# Side-chain replacements in a minibinder against a bacterial adhesin

The target is an adhesin from Gammaproteobacteria, possibly a single domain of the full protein.

Target sequence: MDQPANTNAQPGNPPFVTLSVQKGAPAEAGWNTLDGCDNSYTYRYDGGSDDHGNVVVHGRGKVVITVKLASDPALKIRGVSFENDPDQQLSNPNNSPRVATIMNQNNVPMENAYYAIEVTDTSNDCELTFDPMISNR

Starting minibinder sequence: QLTLDDFLARGDFSPEQRPYVERARELQQQAQEAADDFDRNLDRIGNDPEAQRRFIRFQLRKYNQIQSAIRKVRRLQ

Backbone model:
């Protein structure tokens, strides 16, 4: 019995996710729209388990998820917060303006926790949030 | 719900616990400095698979070292 190989995230092959954000750009195929800061932004994810920034982890053991922000330099990551993580599997131990580190303990199964990438648009001094999901299968 | 920063900010550690708390703080600073350095070089190395793997491996190693120190702090309570 043969099955295709699963290329989703694993402890030995952790994801490096890129969040691309454009300010004021019209919506393009494959991009999403976020209205905020009296502006329109388009964004897309690459490098996760799908093109929406979702990360599905297979197997058990710690996984480091790295999120890189590809955008105008005025946009800076300020933090990552989590929702629907009752077993506290997720944490955000450090950040820089363009790089967020997420630690997933991956000790227990977890469905559809959210990780919110909190970004400041320093040209407007206002906040934006981008929130895909993480699952531990 | 306490973050690592919140835990390490406590002021009520015993003299026996203090070296391990200080070690955990130093390790966290090292992990942060690595993130800042990766960011400073992001345009040059941010898409380089080897640089990505080195960064991820370093972050995981620091996290594990921090947790080991924290376990010692908890055992000394």
């Amino acid at each position: 019995m043969d099955q295709p190989a699963n290329t989703n995230a694993q402890p030995g092959n952790p994801p490096f996710v890129t969040l691309s954000v454009q300010k004021g750009a019209p919506a393009e195929a494959g991009w999403n729209t976020l209205d905020g800061c009296d502006n329109s932004y388009t964004y897309r994810y690459d490098g996760g388990s799908d093109d929406h920034g979702n990360v599905v982890v297979h197997g058990r053991g710690k996984v480091v998820i790295t999120v890189k922000l590809a955008s105008d330099p005025a946009l800076k990551i300020r933090g990552v917060s989590f929702e629907n993580d009752p077993d506290q599997q997720l944490s955000n131990p450090n950040n820089s303006p363009r790089v967020a580190t997420i630690m997933n303990q991956n000790n227990v199964p977890m469905e559809n926790a959210y990780y919110a990438i909190e970004v400041t648009d320093t040209s407007n001094d206002c906040e934006l949030t981008f929130d895909p999901m993480i699952s531990n299968r | 719900q306490l973050t690592l920063d919140d835990f390490l900010a406590r002021g009520d550690f015993s003299p026996e616990q203090r070296p391990y708390v200080e070690r955990a703080r130093e390790l966290q600073q090292q992990a942060q400095e690595a993130a800042d350095d990766f960011d400073r070089n992001l345009d040059r190395i941010g898409n380089d698979p080897e640089a990505q793997r080195r960064f991820i491996r370093f972050q995981l190693r620091k996290y594990n070292q921090i947790q080991s120190a924290i376990r010692k702090v908890r055992r000394l309570q």

All structures and outcomes described here were predicted by computation, and none was measured in an experiment.

## 1. D39N

D39N caused a large predicted loss against its parent, the best design so far, which here was the starting sequence. Binder Asp39, on helix 2, had formed a salt bridge with target Arg98 and hydrogen bonds with Ser96 and the Arg98 backbone, while resting against Val99. Asparagine has nearly the same shape but no charge. The variant could not be placed reliably on the target, which suggests that the carboxylate helped anchor the binder to this loop.

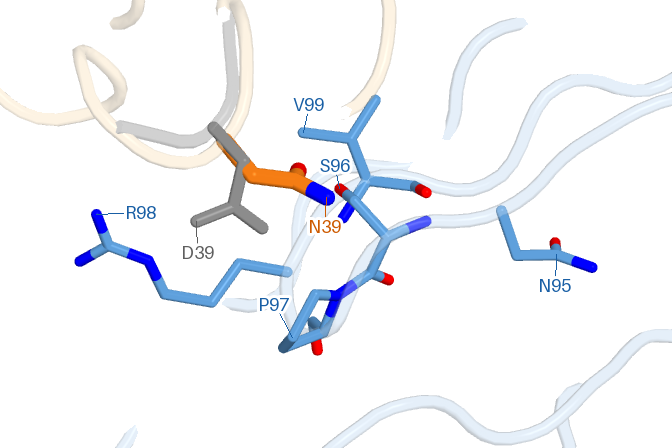
D39N laid onto the parent's pose near target Ser96, Arg98 and Val99, with the old side chain in gray, the new one in orange and target residues in blue. In every panel, a dashed line is a polar contact in that particular model; a bond that most other predictions lack is treated as absent in the text.

## 2. Q59L

Computed binding went down sharply with Q59L. On helix 3, binder Gln59 had hydrogen-bonded to target Asn94 and lain against Thr101. Leucine cannot make that bond and might leave a polar target group buried without a partner. No dependable complex emerged, so this explanation rests on the old contacts alone.

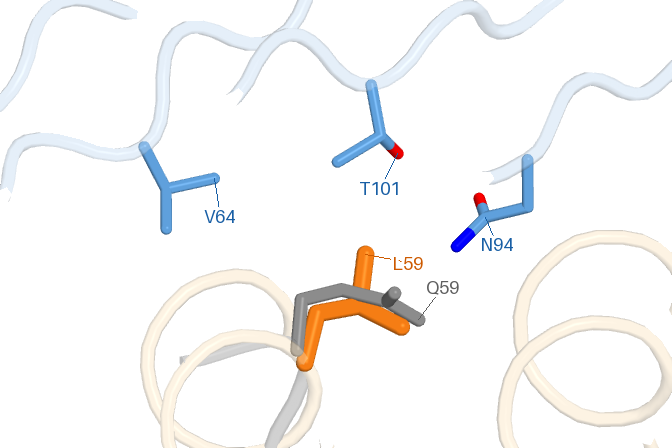
Q59L laid onto the parent's pose, with target Val64, Asn94 and Thr101.

## 3. Q28H+Y63F

Q28H+Y63F was predicted to be strongly deleterious. On binder helix 2, His28 preserved the glutamine's hydrogen bond to the backbone of target Pro93. On helix 3, Phe63 still lay against target Lys62, Met103 and Gln105, but without the tyrosine hydroxyl it lost the hydrogen bond to Gln105. Farther away, binder Asp43 lost its salt bridge with target Arg98. The missing hydroxyl is a plausible contributor, although neither replacement was tried alone.

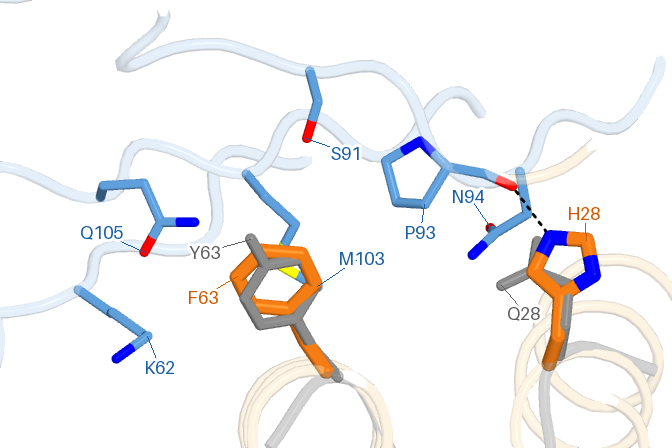
Q28H+Y63F, with target Lys62, Pro93, Met103 and Gln105.

## 4. A35Y+I56F

A large predicted loss followed A35Y+I56F. Binder Ala35, on helix 2, had only grazed target Asn94 and Ser96, while Ile56, on helix 3, had sat against target Pro14 and Val64. With both replaced by aromatic residues, the model found no trustworthy binding arrangement. Either rigid ring might have crowded the interface, and their effects cannot be separated.

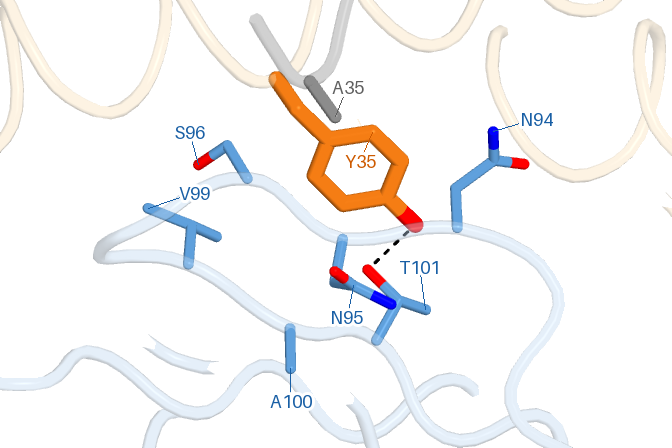
A35Y, with target Asn94, Ser96, Val99 and Thr101.

## 5. D39Y

With D39Y, computed binding fell steeply. Tyrosine removed the charge that had paired binder Asp39 with target Arg98 and put a bulky ring beside the loop carrying Ser96. Again, the binder's position was left uncertain. Since the much smaller asparagine had fared similarly, loss of the acid is a simpler explanation than bulk.

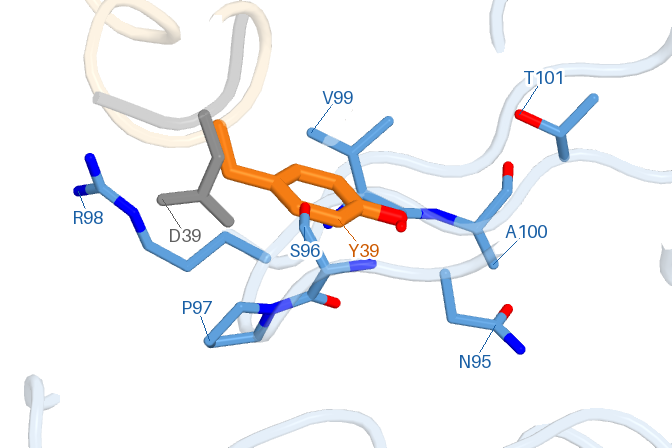
D39Y laid onto the parent's pose, with target Ser96, Pro97, Arg98 and Val99.

## 6. D39E+L42V

D39E+L42V produced a large predicted loss. Binder Glu39 retained the salt bridge and backbone hydrogen bonds with target Arg98 and touched Pro97, but gave up the Ser96 hydrogen bond and the Val99 contact. One turn along helix 2, binder Leu42 had reached target Lys68, Arg98 and Val99, whereas the shorter valine reached only Lys68.

The binder also lost the links from Asp43, Asn47 and Asn64 to target Arg98, Lys68 and Lys62, respectively. New hydrogen bonds from binder Gln32 and Asp36 to target Ser96 apparently did not compensate. Keeping an acid at position 39 was not enough in this combination.

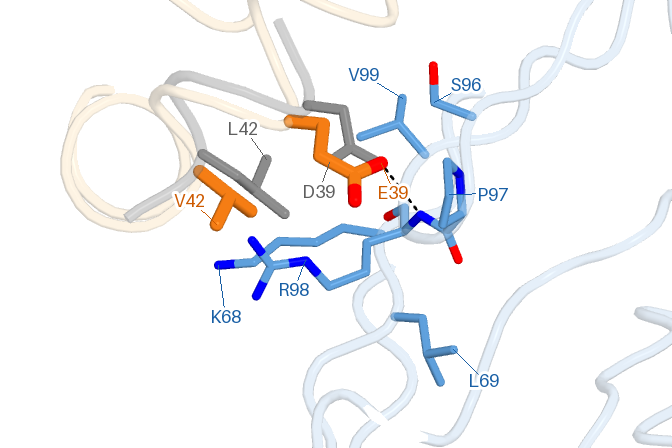
D39E+L42V, with target Lys68, Ser96, Pro97, Arg98 and Val99.

## 7. R57E

R57E gave a predicted gain, and this design became the parent. Neither arginine nor glutamate at this helix 3 position made a persistent contact with the target, so the contacts do not explain the result. One possibility is that glutamate stabilized the helix by pairing with the binder's own Arg53, Arg54 or Arg61, each about a turn away.

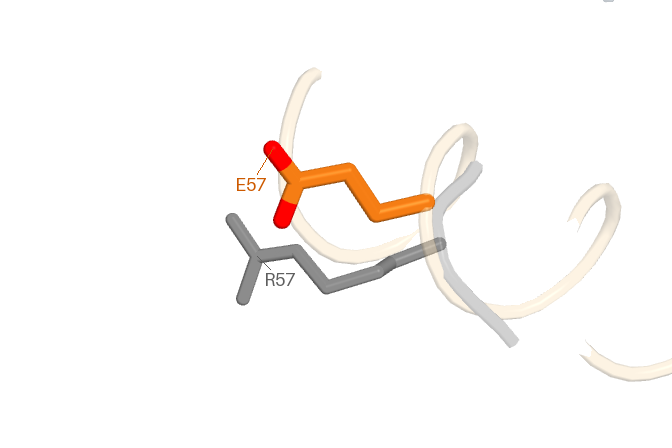
R57E, with no target residue near enough to be drawn.

## 8. S68A

S68A was predicted to be neutral against the R57E parent and was not kept. Binder Ser68, late in helix 3, had only brushed target Asp2, and alanine made no lasting contact. The serine hydroxyl seems to have contributed little at this edge of the interface.

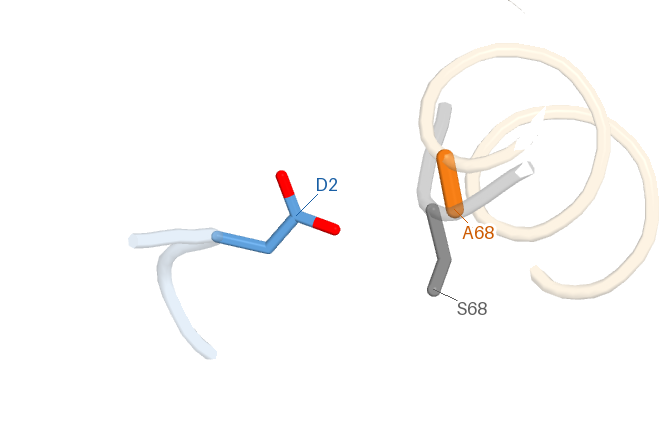
S68A, with target Asp2.

## 9. L42W+L60M

Computed binding dropped markedly with L42W+L60M. Binder Trp42 still met target Lys68 and Arg98 but, despite its size, lost Val99. On helix 3, Met60 kept the leucine's contacts with target Lys62, Val64 and Met103, exchanging Ala5 for Val63.

Binder Asp39 lost its Ser96 hydrogen bond and Val99 contact, and Asp43 lost its salt bridge with Arg98, while Ala35 and Asp36 picked up bonds to target Ser96. The indole may have shifted helix 2 along the target loop, but a contribution from methionine cannot be excluded.

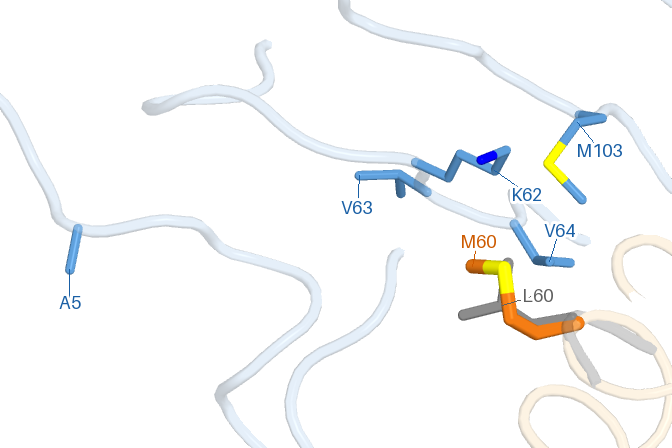
L60M, with target Ala5, Lys62, Val63, Val64 and Met103.

## 10. L42V

On its own, L42V was predicted to be deleterious. As in design 6, binder Val42 touched target Lys68 but fell short of Arg98 and Val99. Binder Asp39 again lost its Ser96 hydrogen bond and Val99 contact, and Asp43 its salt bridge, although Ala35 gained a backbone bond to target Ser96.

Leucine probably has the right length and shape to lie among the hydrocarbon portions of these target side chains and seat the neighboring acids. Valine is shorter and less favorable in a helix, while the tryptophan result hints that extra volume is no substitute for fit.

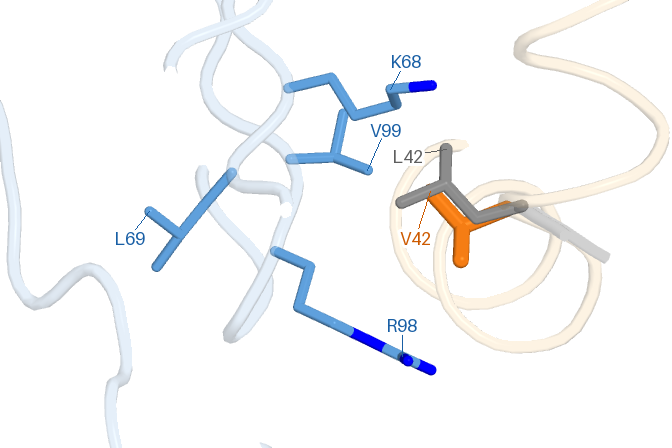
L42V, with target Lys68, Leu69, Arg98 and Val99.

## 11. Q1R+Q59P

Q1R+Q59P led to a large predicted loss. Gln1, at the binder's N terminus, had only skimmed target Gln88, whereas binder Gln59 had contacted target Val64 and Thr101 and hydrogen-bonded to Asn94. The variant yielded no reliable complex. Proline is the likelier cause, since it removes the side-chain amide, as leucine did, and also interrupts a helix's backbone hydrogen bonding. The effect of Arg1 was not isolated, however.

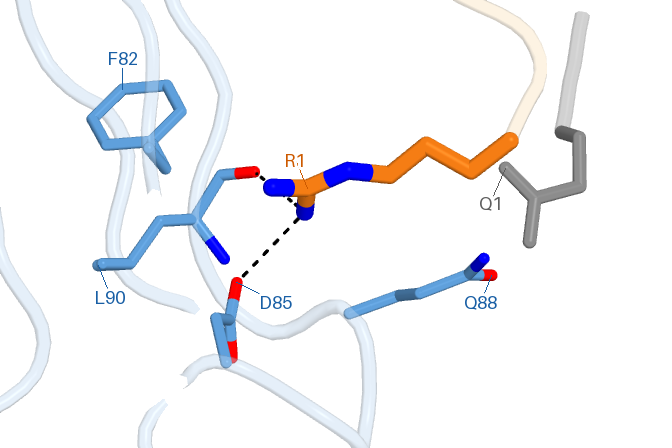
Q1R, with target Phe82, Asp85, Gln88 and Leu90.

## 12. S68R

Computed binding stayed about level with S68R, and the parent was retained. An arginine at binder position 68 could in principle pair with target Asp2, which the serine had grazed, but no stable contact formed. Together with S68A, this suggests a tolerant position, perhaps because the target's N terminus is too mobile to be a useful partner.

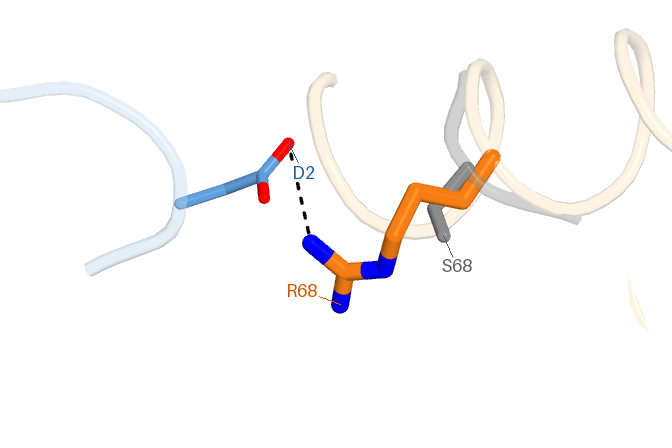
S68R, with target Asp2.

## 13. A31M

A31M brought neither a predicted gain nor a loss and was not carried forward. On binder helix 2, Ala31 had made only glancing contact with target Asn94, while the longer methionine rested against Pro93. Binder Ala35 and Asp36 gained hydrogen bonds to target Ser96. In exchange, binder Gln28 lost its bond to the Pro93 backbone, Asp39 its bond to Ser96, and Tyr63 its close packing with Gln105. These changes may simply have cancelled out.

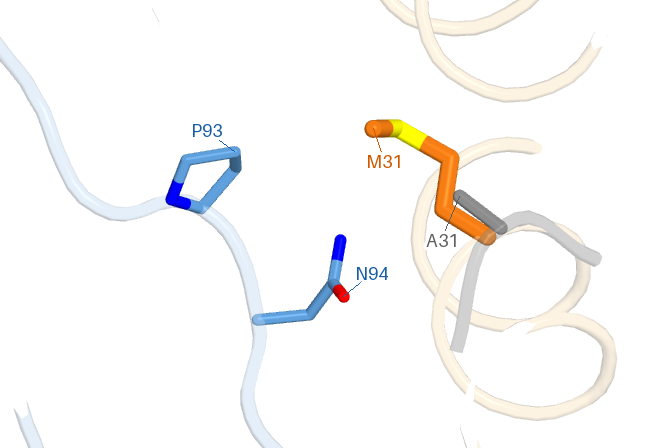
A31M, with target Pro93 and Asn94.

## 14. Q32R+A35Q

The pair Q32R+A35Q was predicted to be neutral, leaving the parent unchanged. Binder Gln32 had hydrogen-bonded to the backbone of target Asn95, whereas arginine merely brushed Asn94. Binder Gln35 reached much farther than alanine, contacting target Asn94, Asn95 and Val99 and hydrogen-bonding to Thr101 and the Val99 backbone. Binder Asp39 also gained a bond to that backbone, while Gln28 lost its bond to target Pro93.

Position 35 could therefore accommodate a flexible polar side chain. Any benefit may have been offset by the losses at positions 28 and 32.

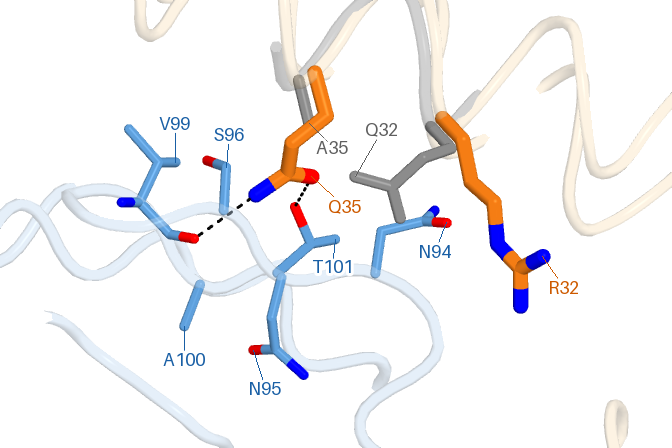
Q32R+A35Q, with target Asn94, Asn95, Val99 and Thr101.

## 15. D39E+I56N

D39E+I56N left computed binding essentially unchanged and was not adopted. Binder Glu39 kept the salt bridge and backbone bonds with target Arg98 and, with Leu42 present this time, stayed against Val99. Its hydrogen bond to target Ser96 disappeared as binder Asp36 bonded there instead, and Asp43 lost its salt bridge.

In this parent, binder Ile56 had touched only target Val64. Asparagine kept that contact and added hydrogen bonds to Thr66 and the backbones of Pro15 and Val64. Glutamate may be tolerated at position 39, or its cost may have been masked by these new bonds.

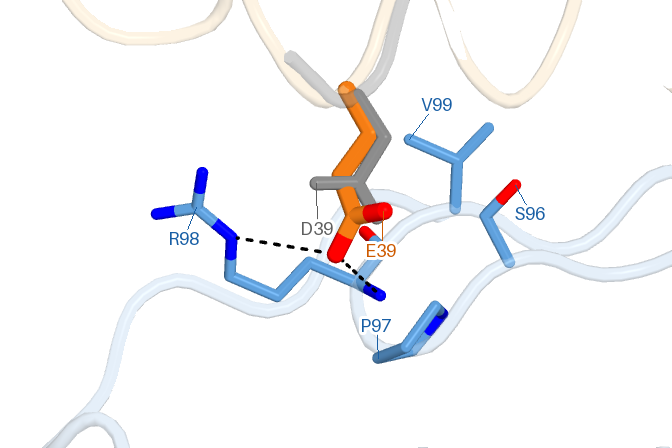
D39E, with target Ser96, Pro97, Arg98 and Val99.

## 16. D5R+I56Q

Computed binding went up with D5R+I56Q, and both replacements were kept. Binder position 5, on helix 1, had no lasting target contact as either aspartate or arginine. Binder Gln56 extended the isoleucine's contact with target Val64 to Pro14, Phe16 and Thr66, and hydrogen-bonded to Thr66 and the Pro15 backbone. Nearby, binder Leu60 lost contact with target Val64.

Glutamine seems suited to this mixed surface, with methylene groups for the nonpolar residues and an amide for the polar groups between them. It is the more likely source of the predicted gain, although an indirect effect of Arg5 remains possible.

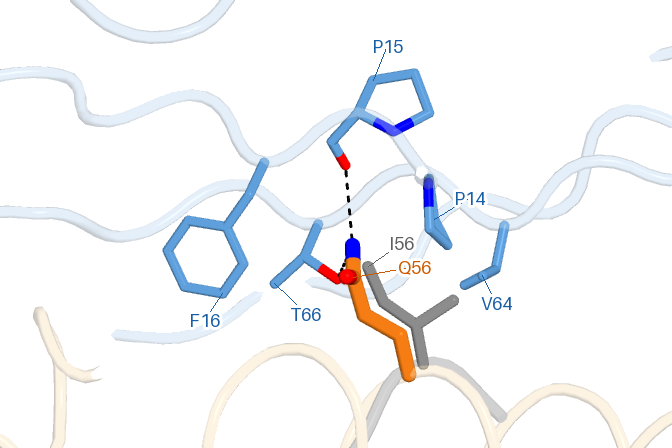
I56Q, with target Pro14, Pro15, Phe16, Val64 and Thr66.

## The final design and what the predictions favor

The best design overall was design 16, carrying D5R+I56Q+R57E. It showed a large predicted gain over the starting minibinder, and its interface was modelled with confidence.

Final minibinder sequence: QLTLRDFLARGDFSPEQRPYVERARELQQQAQEAADDFDRNLDRIGNDPEAQRRFQEFQLRKYNQIQSAIRKVRRLQ

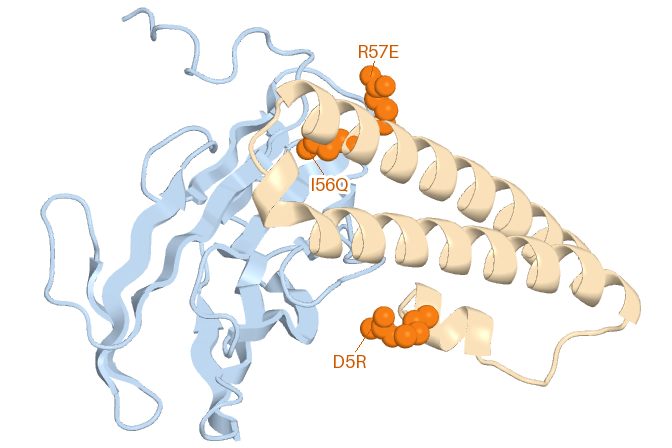
The final complex, with the target in pale blue, the binder in pale orange and the side chains that differ from the start as orange spheres.

On binder helix 2, the predictions favor an acid at position 39, with aspartate the best supported, to engage target Arg98 and Ser96. They favor leucine at position 42, against target Lys68 and Arg98. Binder Asp43 and Asn47 add polar links to those basic residues, while Phe38 and, from helix 3, Phe55 cover the target surface around Phe16, Thr66 and Val99, although these positions were never varied.

On helix 3, the predictions favor side chains that combine packing with hydrogen bonding: Gln59 toward target Asn94 and Thr101, and, on the evidence of paired replacements, Gln56 toward Pro15 and Thr66 and Tyr63 toward Met103 and Gln105. Binder Leu60 supplies nonpolar contact with target Lys62 and Met103. Glutamate is favored at position 57 despite lying off the interface, whereas positions 31 and 68 appear permissive.

The predictions argue against removing the charge at binder position 39, shortening Leu42 or replacing Gln59 with a nonpolar residue. Large aromatic residues at positions 35, 42 and 56 also call for caution, although each was tried only alongside another replacement.